# Side-chain replacements in a nanobody against an HTH AsnC-type protein

The most distinctive residue of this site was a helical histidine, around which the starting nanobody gathered its CDR1 side chains. It belongs to the target, an HTH AsnC-type domain-containing protein from Pseudomonadota, which offered a helical surface beside a stretch of β-strand. None of these binders was made or tested, so all structures and binding effects are predictions.

Target sequence: MNDLDRTDLKILRELAQDGRLGWRELAERINLTLTPTLRRVRRLEEEGYIQGYAARLDEGRLAGRMIAFVSVTLASQAEDVISRFEEQIALAPEVMSCFLMTGDADYSLRVVVRDLDDYHQFLTRTLTRIPGVAHIKSSFALKSILQRNAPPL

Starting nanobody: QVQLQESGGGLVQAGSSLRLACAATGSIYSIFIMGWYRQAPGKQRGMVAIIYIDGEPEYADSVKGRFTISRDNAKNTVYLQMNSLKPEDTATYYCHANVLTLRGGEFEADHYWGQGTQVTVSS

Predicted starting complex, target first:
């Protein structure tokens, strides 16, 4: 049973906002001294509540401003077809997320590319070459309204 | 609506050659893959040869060295040159294409099939 107390949750909220926050400043914000603060942070890391620290990157400037939401349907639910698809998707850097879905399509992908020609190349080189892909339906995001970095705490 | 039309089948003697053609028509944005599959009576439909949009081909082992696939992207047409035909090549040959269409602002990629053309190779 992984019960988080009020102080643990506050640490998680503060680090979700600023992962480079100094330990002394964090301690002040949670009303503890340095040593108990660091002990709590290390435990949260050891228990996997904090999975790591990474820079937040400007996806649009670095990878591309076109986001495609892609529905993929496989020809069968055979284990080898599923495993092959998932292995190939894991190798595609344009794919920012991939979910196994309930409903009509089997997978939903978020794909980031520079433009429509780049998207067509992604379809050509990657997605249509995966054995067992029966149907692909693509639509493009017109506007990004909201993307959260952290779960509700 | 995408349609595939095969041509070039027929009855030939073993050792002969045939050339199949298949033209894709309709609302086509691009064609990722074109190819040929075949089905003999009582057998499952199997891949013979496919060719990707960049010209890269793949062949079934049973036809390597005897069959050559090619495509003309400007005409949306795929060809299968079948040399040194054997009685076991007898089958209905189906054109296949993985076609990208654009309708209502959405891209869809789907698989389309022709009606089939009969190839019969007598000994």
């Amino acid at each position: 049973m992984n019960d988080l107390d009020r102080t643990d949750l506050k640490i998680l909220r503060e680090l979700a906002q600023d992962g480079r926050l100094g330990w002394r400043e964090l301690a002040e914000r949670i009303n503890l001294t340095l040593t108990p603060t660091l002990r709590r942070v290390r435990r949260l890391e050891e228990e996997g509540y904090i999975q790591g620290y990474a820079a937040r990157l400007d996806e649009g400037r670095l990878a591309g401003r076109m986001i495609a939401f892609v529905s993929v349907t496989l020809a069968s639910q055979a284990e080898d077809v599923i495993s092959r698809f998932e292995e190939q998707i894991a190798l595609a850097p344009e794919v920012m997320s991939c979910f196994l879905m309930t409903g009509d399509a089997d997978y939903s992908l978020r794909v980031v590319v520079r433009d429509l020609d780049d998207y067509h190349q992604f379809l050509t080189r990657t997605l249509t070459r995966i054995p067992g892909v029966a149907h692909i339906k693509s639509s493009f995001a017109l506007k990004s309204i909201l993307q959260r970095n952290a779960p509700p705490l | 609506q995408v349609q595939l039309q095969e041509s070039g089948g027929g009855l030939v003697q073993a050792g002969s050659s045939l050339r199949l053609a298949c033209a894709a028509t309709g609302s086509i944005y691009s064609i990722f893959i074109m190819g040929w599959y075949r089905q003999a009576p009582g057998k499952q439909r199997g891949m013979v040869a496919i060719i990707y949009i960049d010209g890269e081909p793949e062949y079934a082992d049973s036809v390597k060295g005897r069959f050559t696939i090619s495509r003309d992207n400007a005409k949306n047409t795929v060809y299968l040159q079948m040399n040194s035909l054997k009685p076991e090549d007898t089958a209905t040959y189906y054109c296949h294409a993985n076609v990208l269409t654009l309708r209502g602002g959405e891209f869809e990629a789907d698989h389309y099939w022709g009606q089939g053309t009969q190839v019969t190779v007598s000994s």

Numbering is sequential along each chain, with no antibody scheme applied. Every residue mentioned from 116 upward is the target's, and the others are the binder's.

Initially, CDR1 surrounded that histidine, H120, while CDR2 met target R129 and CDR3 ran along the strand. Each mutant was compared with the baseline, meaning the best design up to that point.

## S30L and F32L

With S30L and F32L in place, predicted binding was weaker than for the starting baseline. In CDR1, L30 still touched target H120 but could not make serine's hydrogen bond. F32 had spanned target H120, L123, T124 and T128, whereas leucine reached only T128. Either loss could have mattered.

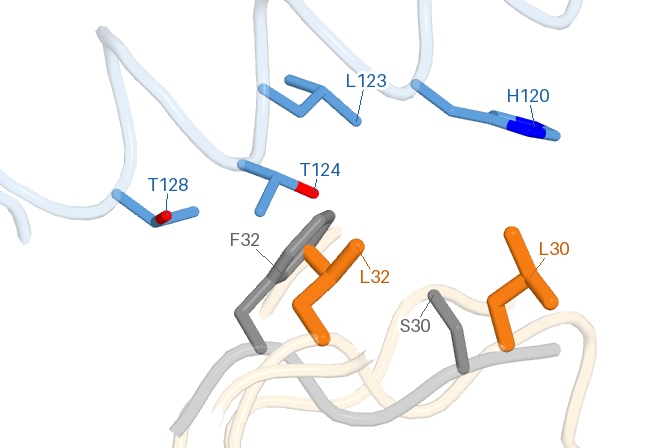
S30L and F32L, with old side chains in gray, new ones in orange, and target H120, L123, T124 and T128 in blue. Throughout, dashed lines are the polar contacts of just the one model drawn; some don't hold up in repeat predictions, and the text doesn't count them.

## E108S

The E108S mutant was classed as affinity-neutral in the prediction and was not kept. In CDR3, E108 had rested against target H135 and K137. Serine only grazed these and I136, while binder D110 gained packing on H135. The glutamate apparently contributed little here.

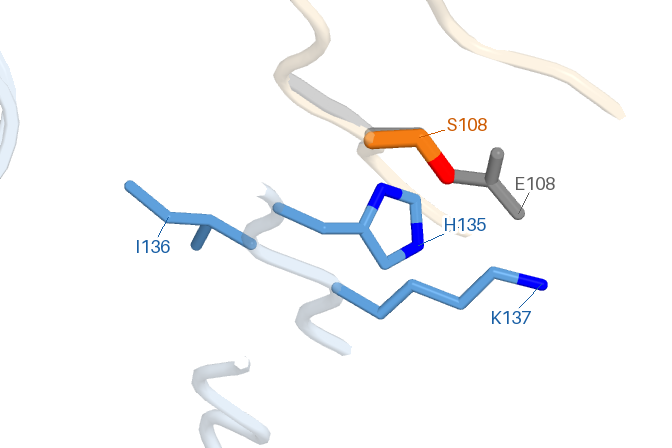
E108S beside target H135, I136 and K137.

## F32Y and F107Y

Predicted affinity following F32Y and F107Y fell far below the baseline. F32 had covered the helical surface, while F107 in CDR3 had nestled against target L116, Y119 and F140 and paired its backbone with S138. The mutant could not be placed reliably. Burying an added hydroxyl may have been costly at either position.

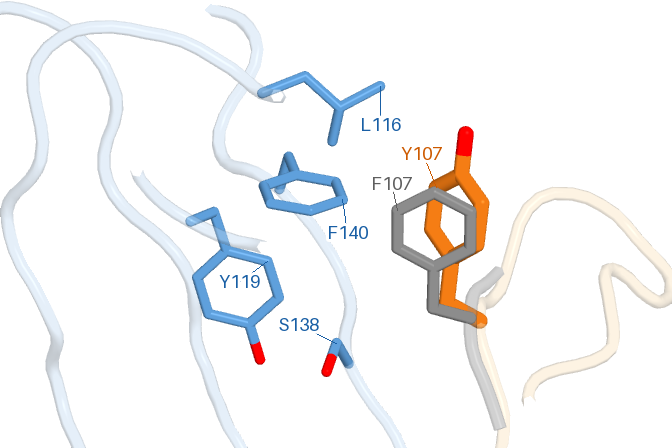
F107Y with target L116, Y119, S138 and F140.

## Y29S and F107D

Once Y29S and F107D were made, the binder was expected to grip far more loosely than the baseline. These replacements removed the CDR1 ring lying on target H120 and the CDR3 ring among L116, Y119 and F140. No dependable bound structure emerged, although a carboxylate would plausibly suit that greasy patch poorly.

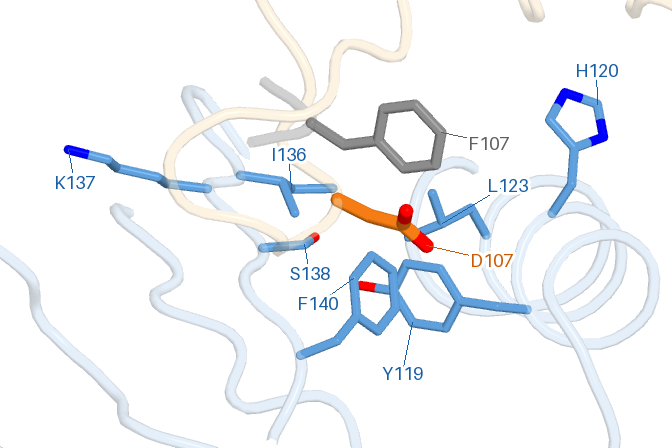
F107D laid onto the earlier design's pose, with target Y119, H120, L123, I136, K137, S138 and F140.

## F32Y and Y52S

With F32Y and Y52S in place, modelled binding was far weaker than for the baseline, and the binder's position was uncertain. Serine removed the CDR2 ring that had leaned on target R129, and tyrosine added a polar tip to the ring facing L123 and its neighbors. Their effects could not be separated.

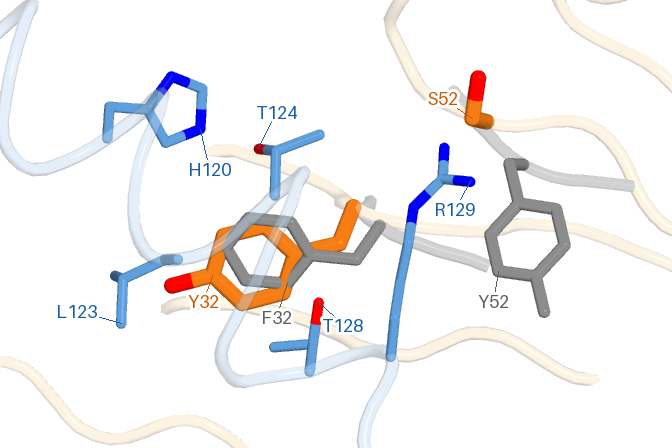
F32Y and Y52S with target H120, L123, T124, T128 and R129.

## Y52Q and E56Q

For the Y52Q and E56Q mutant, the computed classification was affinity-neutral, so the baseline stayed. Q52 still lay against target R129, but Q56 gave up the salt bridge to it and found no lasting partner. This suggested that neither the ring nor that charge pair was essential, perhaps because binder D54 could also pair with R129.

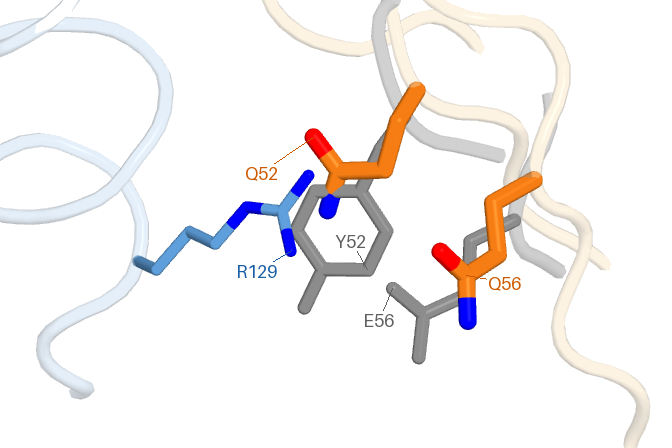
Y52Q and E56Q around target R129.

## E106Y and F107W

Following E106Y and F107W, predicted affinity increased over the baseline. Y106 traded a salt bridge with target K137 for packing against K137 and S139. W107 retained phenylalanine's contacts, including the backbone bond to S138, and extended to H120 and L123. Binder D110 also settled against target H135.

The larger indole probably filled the hydrophobic patch more completely, though neither replacement was tried alone. Both were carried forward.

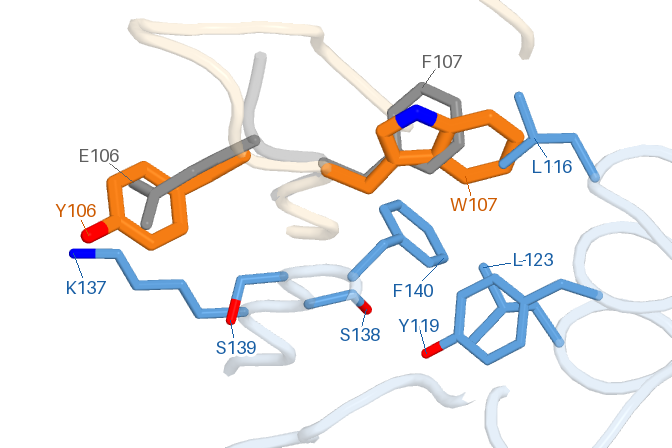
E106Y and F107W with target L116, Y119, L123, K137, S138, S139 and F140.

## S30E and Y52F

Once S30E and Y52F were made, the modelled grip was far looser than the new baseline's. E30 still hydrogen-bonded to target H120 and now pressed against it, while F52 stayed on R129. Elsewhere, binder F32 lost H120, and E108 gained a salt bridge to target K137. The longer glutamate may have crowded CDR1, but the contacts did not readily explain so large a drop.

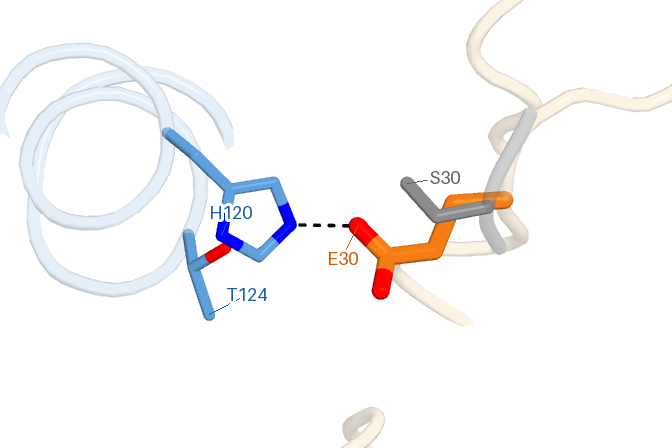
S30E near target H120 and T124.

## Y29D

With Y29D in place, predicted binding was far weaker than for the baseline, and no trustworthy arrangement of the complex was found. Because this replacement came alone, it pointed directly at position 29. A short, charged aspartate presumably could not supply the broad face that tyrosine had laid on target H120.

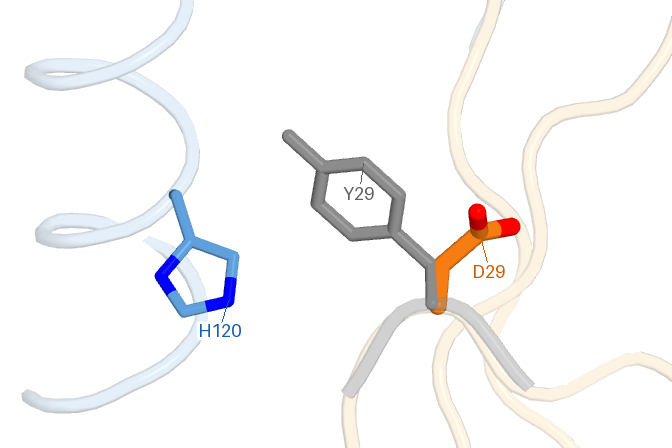
Y29D laid onto the earlier design's pose, beside target H120.

## F32K and E108D

The mutant carrying F32K and E108D was predicted to be strongly affinity-reducing, and its contacts could not be assigned with confidence. Lysine introduced a charge where a ring had met target L123, and aspartate shortened the side chain beside H135 and K137. The earlier tolerance of E108S made F32K the likelier cause.

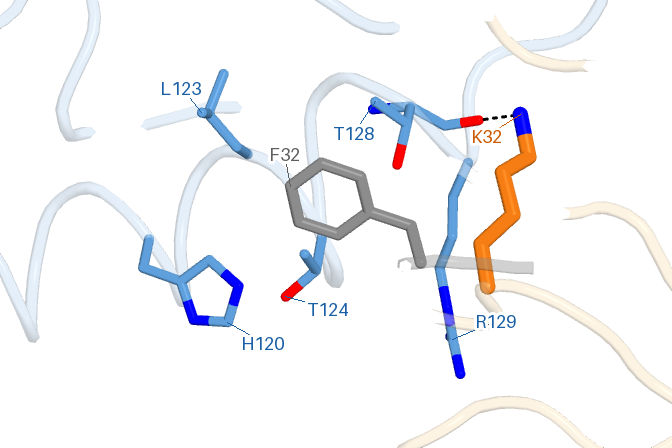
F32K with target H120, L123, T124, T128 and R129.

## L100M

Computed affinity following L100M decreased relative to the baseline. In CDR3, L100 had only brushed target H120, and methionine brushed both H120 and L123. Binder I53 picked up target T124, but W107 lost L123. The longer side chain may have disturbed tryptophan's fit while adding little of its own.

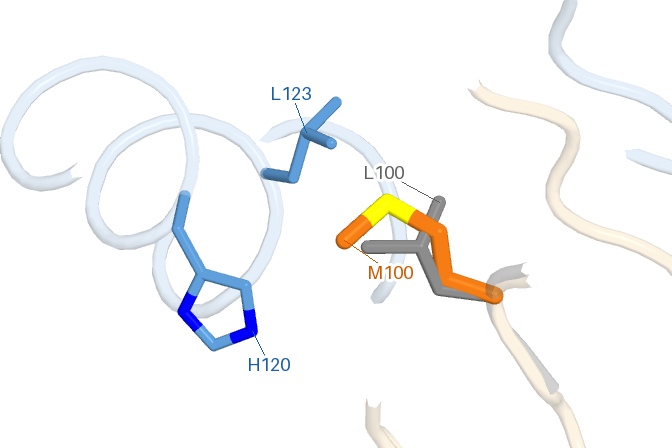
L100M beside target H120 and L123.

## S30T and F32Y

Once S30T and F32Y were made, the binder was expected to hold far more loosely than the baseline. T30 kept the hydrogen bond to target H120 and added packing, and E108 gained a salt bridge to K137. Y32 retained L123, T124 and T128 but lost H120. F32Y had now fared badly with three different partners, which cast suspicion on its hydroxyl without isolating it.

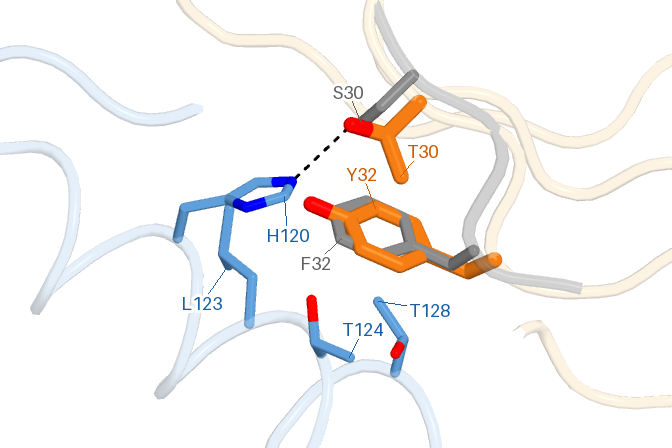
S30T and F32Y with target H120, L123, T124 and T128.

## N98F

The N98F mutant was classed as affinity-enhancing in the prediction. This CDR3 asparagine had scarcely reached target T128, whereas phenylalanine lay against both T128 on the helix and I136 on the strand. Binder E108 also formed a salt bridge with target K137. The ring likely filled an underused nonpolar space between helix and strand, and N98F joined the baseline.

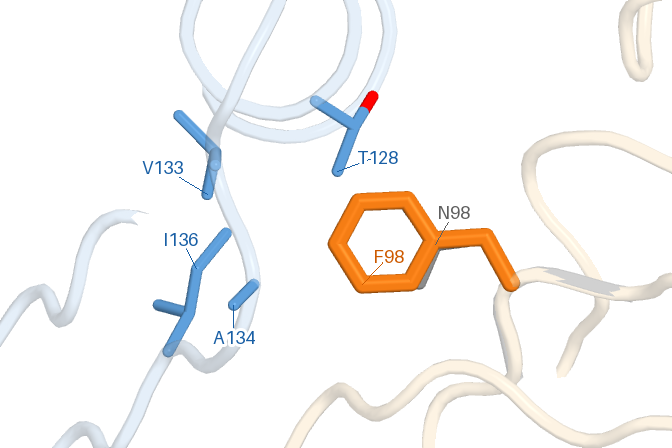
N98F with target T128, V133, A134 and I136.

## Y106E and E108Y

Following Y106E and E108Y, predicted affinity rose above that baseline. The restored E106 formed a salt bridge with target K137, and it both touched and hydrogen-bonded to S139. Y108 gave up its predecessor's salt bridge but stayed against K137, while binder A109 lost a backbone hydrogen bond to H135.

In effect, the acid and the ring swapped places, perhaps better matching lysine's charged tip and nonpolar stem. Both replacements were kept.

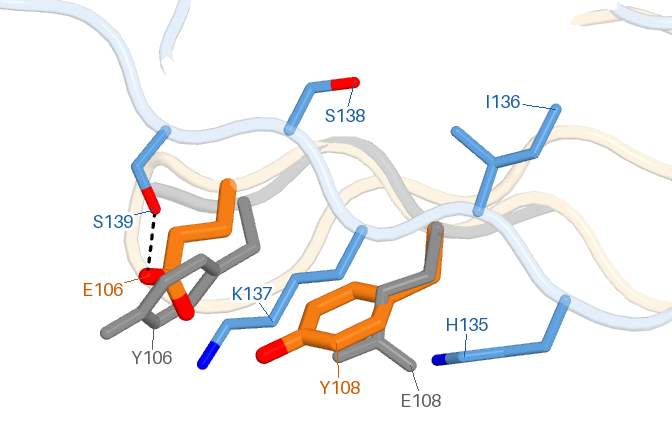
Y106E and E108Y along target H135, I136, K137, S138 and S139.

## F32N and H111L

With F32N and H111L in place, modelled binding was far weaker than for the updated baseline. N32 lost target H120 and L123. In CDR3, L111 still touched target A134 but lacked histidine's hydrogen bond to the V133 backbone. New packing by binder I53 on T124, and by F98 on V133 and A134, evidently did not compensate.

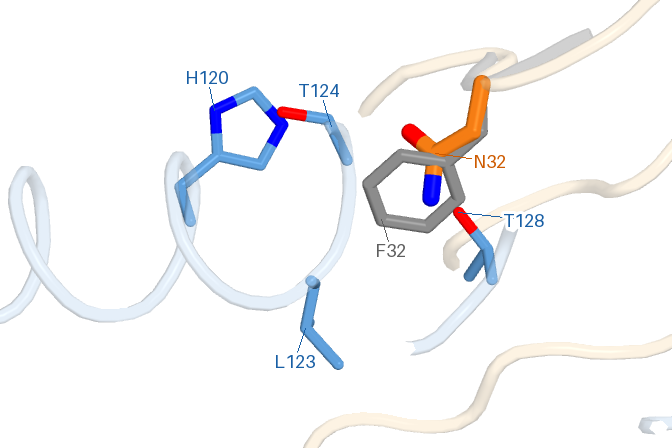
F32N with target H120, L123, T124 and T128.

## F32V

For the F32V mutant, the computed classification was affinity-reducing. Valine kept target T124 and T128 but fell short of H120 and L123, although binder L100 now packed against L123. This single replacement suggested that position 32 needed reach as well as hydrophobicity.

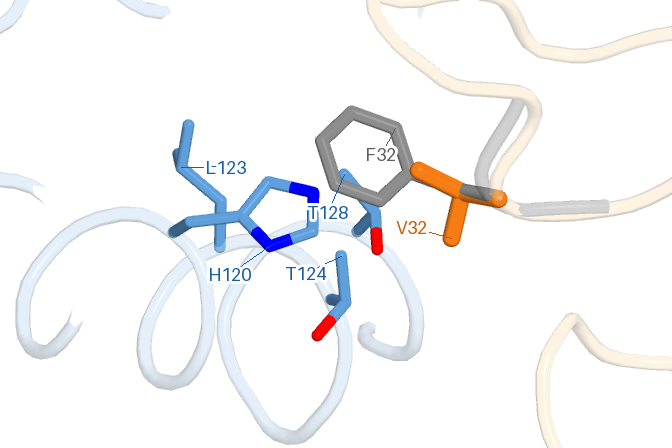
F32V with target H120, L123, T124 and T128.

## E56Y and Y108K

Predicted affinity following E56Y and Y108K dropped far below the baseline. Y56 lost the salt bridge to target R129 and made no stable contact. K108 remained against target K137, and binder E106 shifted its packing from S139 to K137. Losing the E56 bridge had been tolerated earlier, so repulsion between the lysines was a plausible cause, though tyrosine's bulk could also have contributed.

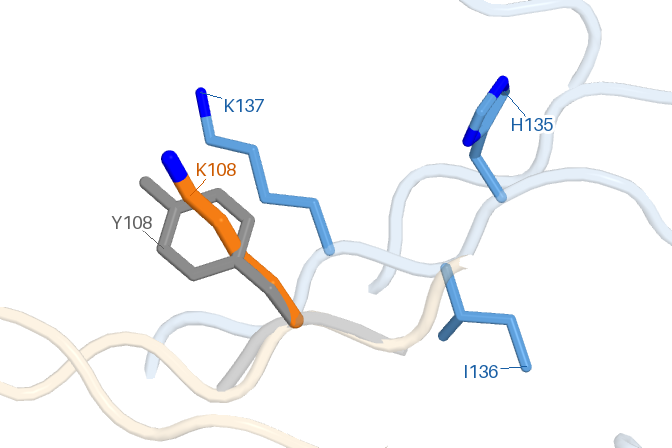
Y108K beside target H135, I136 and K137.

## The final design

The best design carried N98F, F107W and E108Y, with position 106 back at its original glutamate. Its predicted binding was far stronger than the starting nanobody's, and its interface was modelled with confidence.

Final sequence: QVQLQESGGGLVQAGSSLRLACAATGSIYSIFIMGWYRQAPGKQRGMVAIIYIDGEPEYADSVKGRFTISRDNAKNTVYLQMNSLKPEDTATYYCHAFVLTLRGGEWYADHYWGQGTQVTVSS

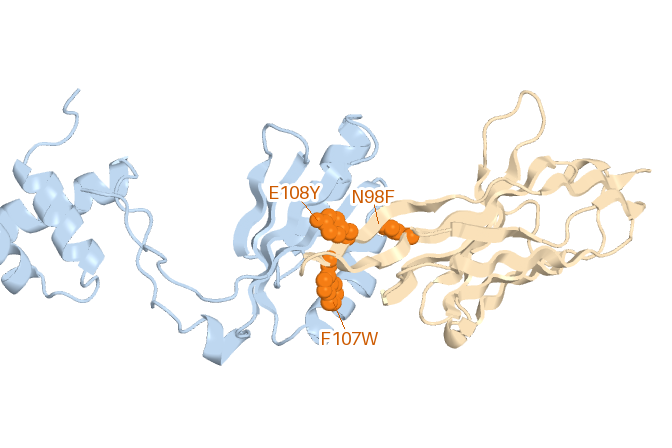
The final complex, with the target in pale blue, the binder in pale orange and side chains that differ from the start as orange spheres.

## What this target wants from a binder

The predictions favored aromatic coverage of the target's helical surface: binder Y29 on H120, F32 reaching from H120 to T128, F98 on T128, and W107 in the patch around L116, Y119, L123 and F140. A small serine at position 30 supplied a hydrogen bond to H120, and no mutant that replaced F32 matched its baseline.

Along the strand, they favored backbone pairing from binder W107 and A109 to target S138 and I136, supported by hydrogen bonds from D110 to H135 and from H111 to V133. Target K137 was best served by an acid at 106 together with a ring at 108. The contacts of Y52 and E56 with target R129 appeared more negotiable, since glutamines were tolerated there.

The predictions argued against aspartate at 29, a smaller side chain at 32 and methionine at 100. On the less direct evidence of paired replacements, they also disfavored larger residues at 30, polar or charged groups at 32, tyrosine or aspartate at 107, and a positive charge beside target K137.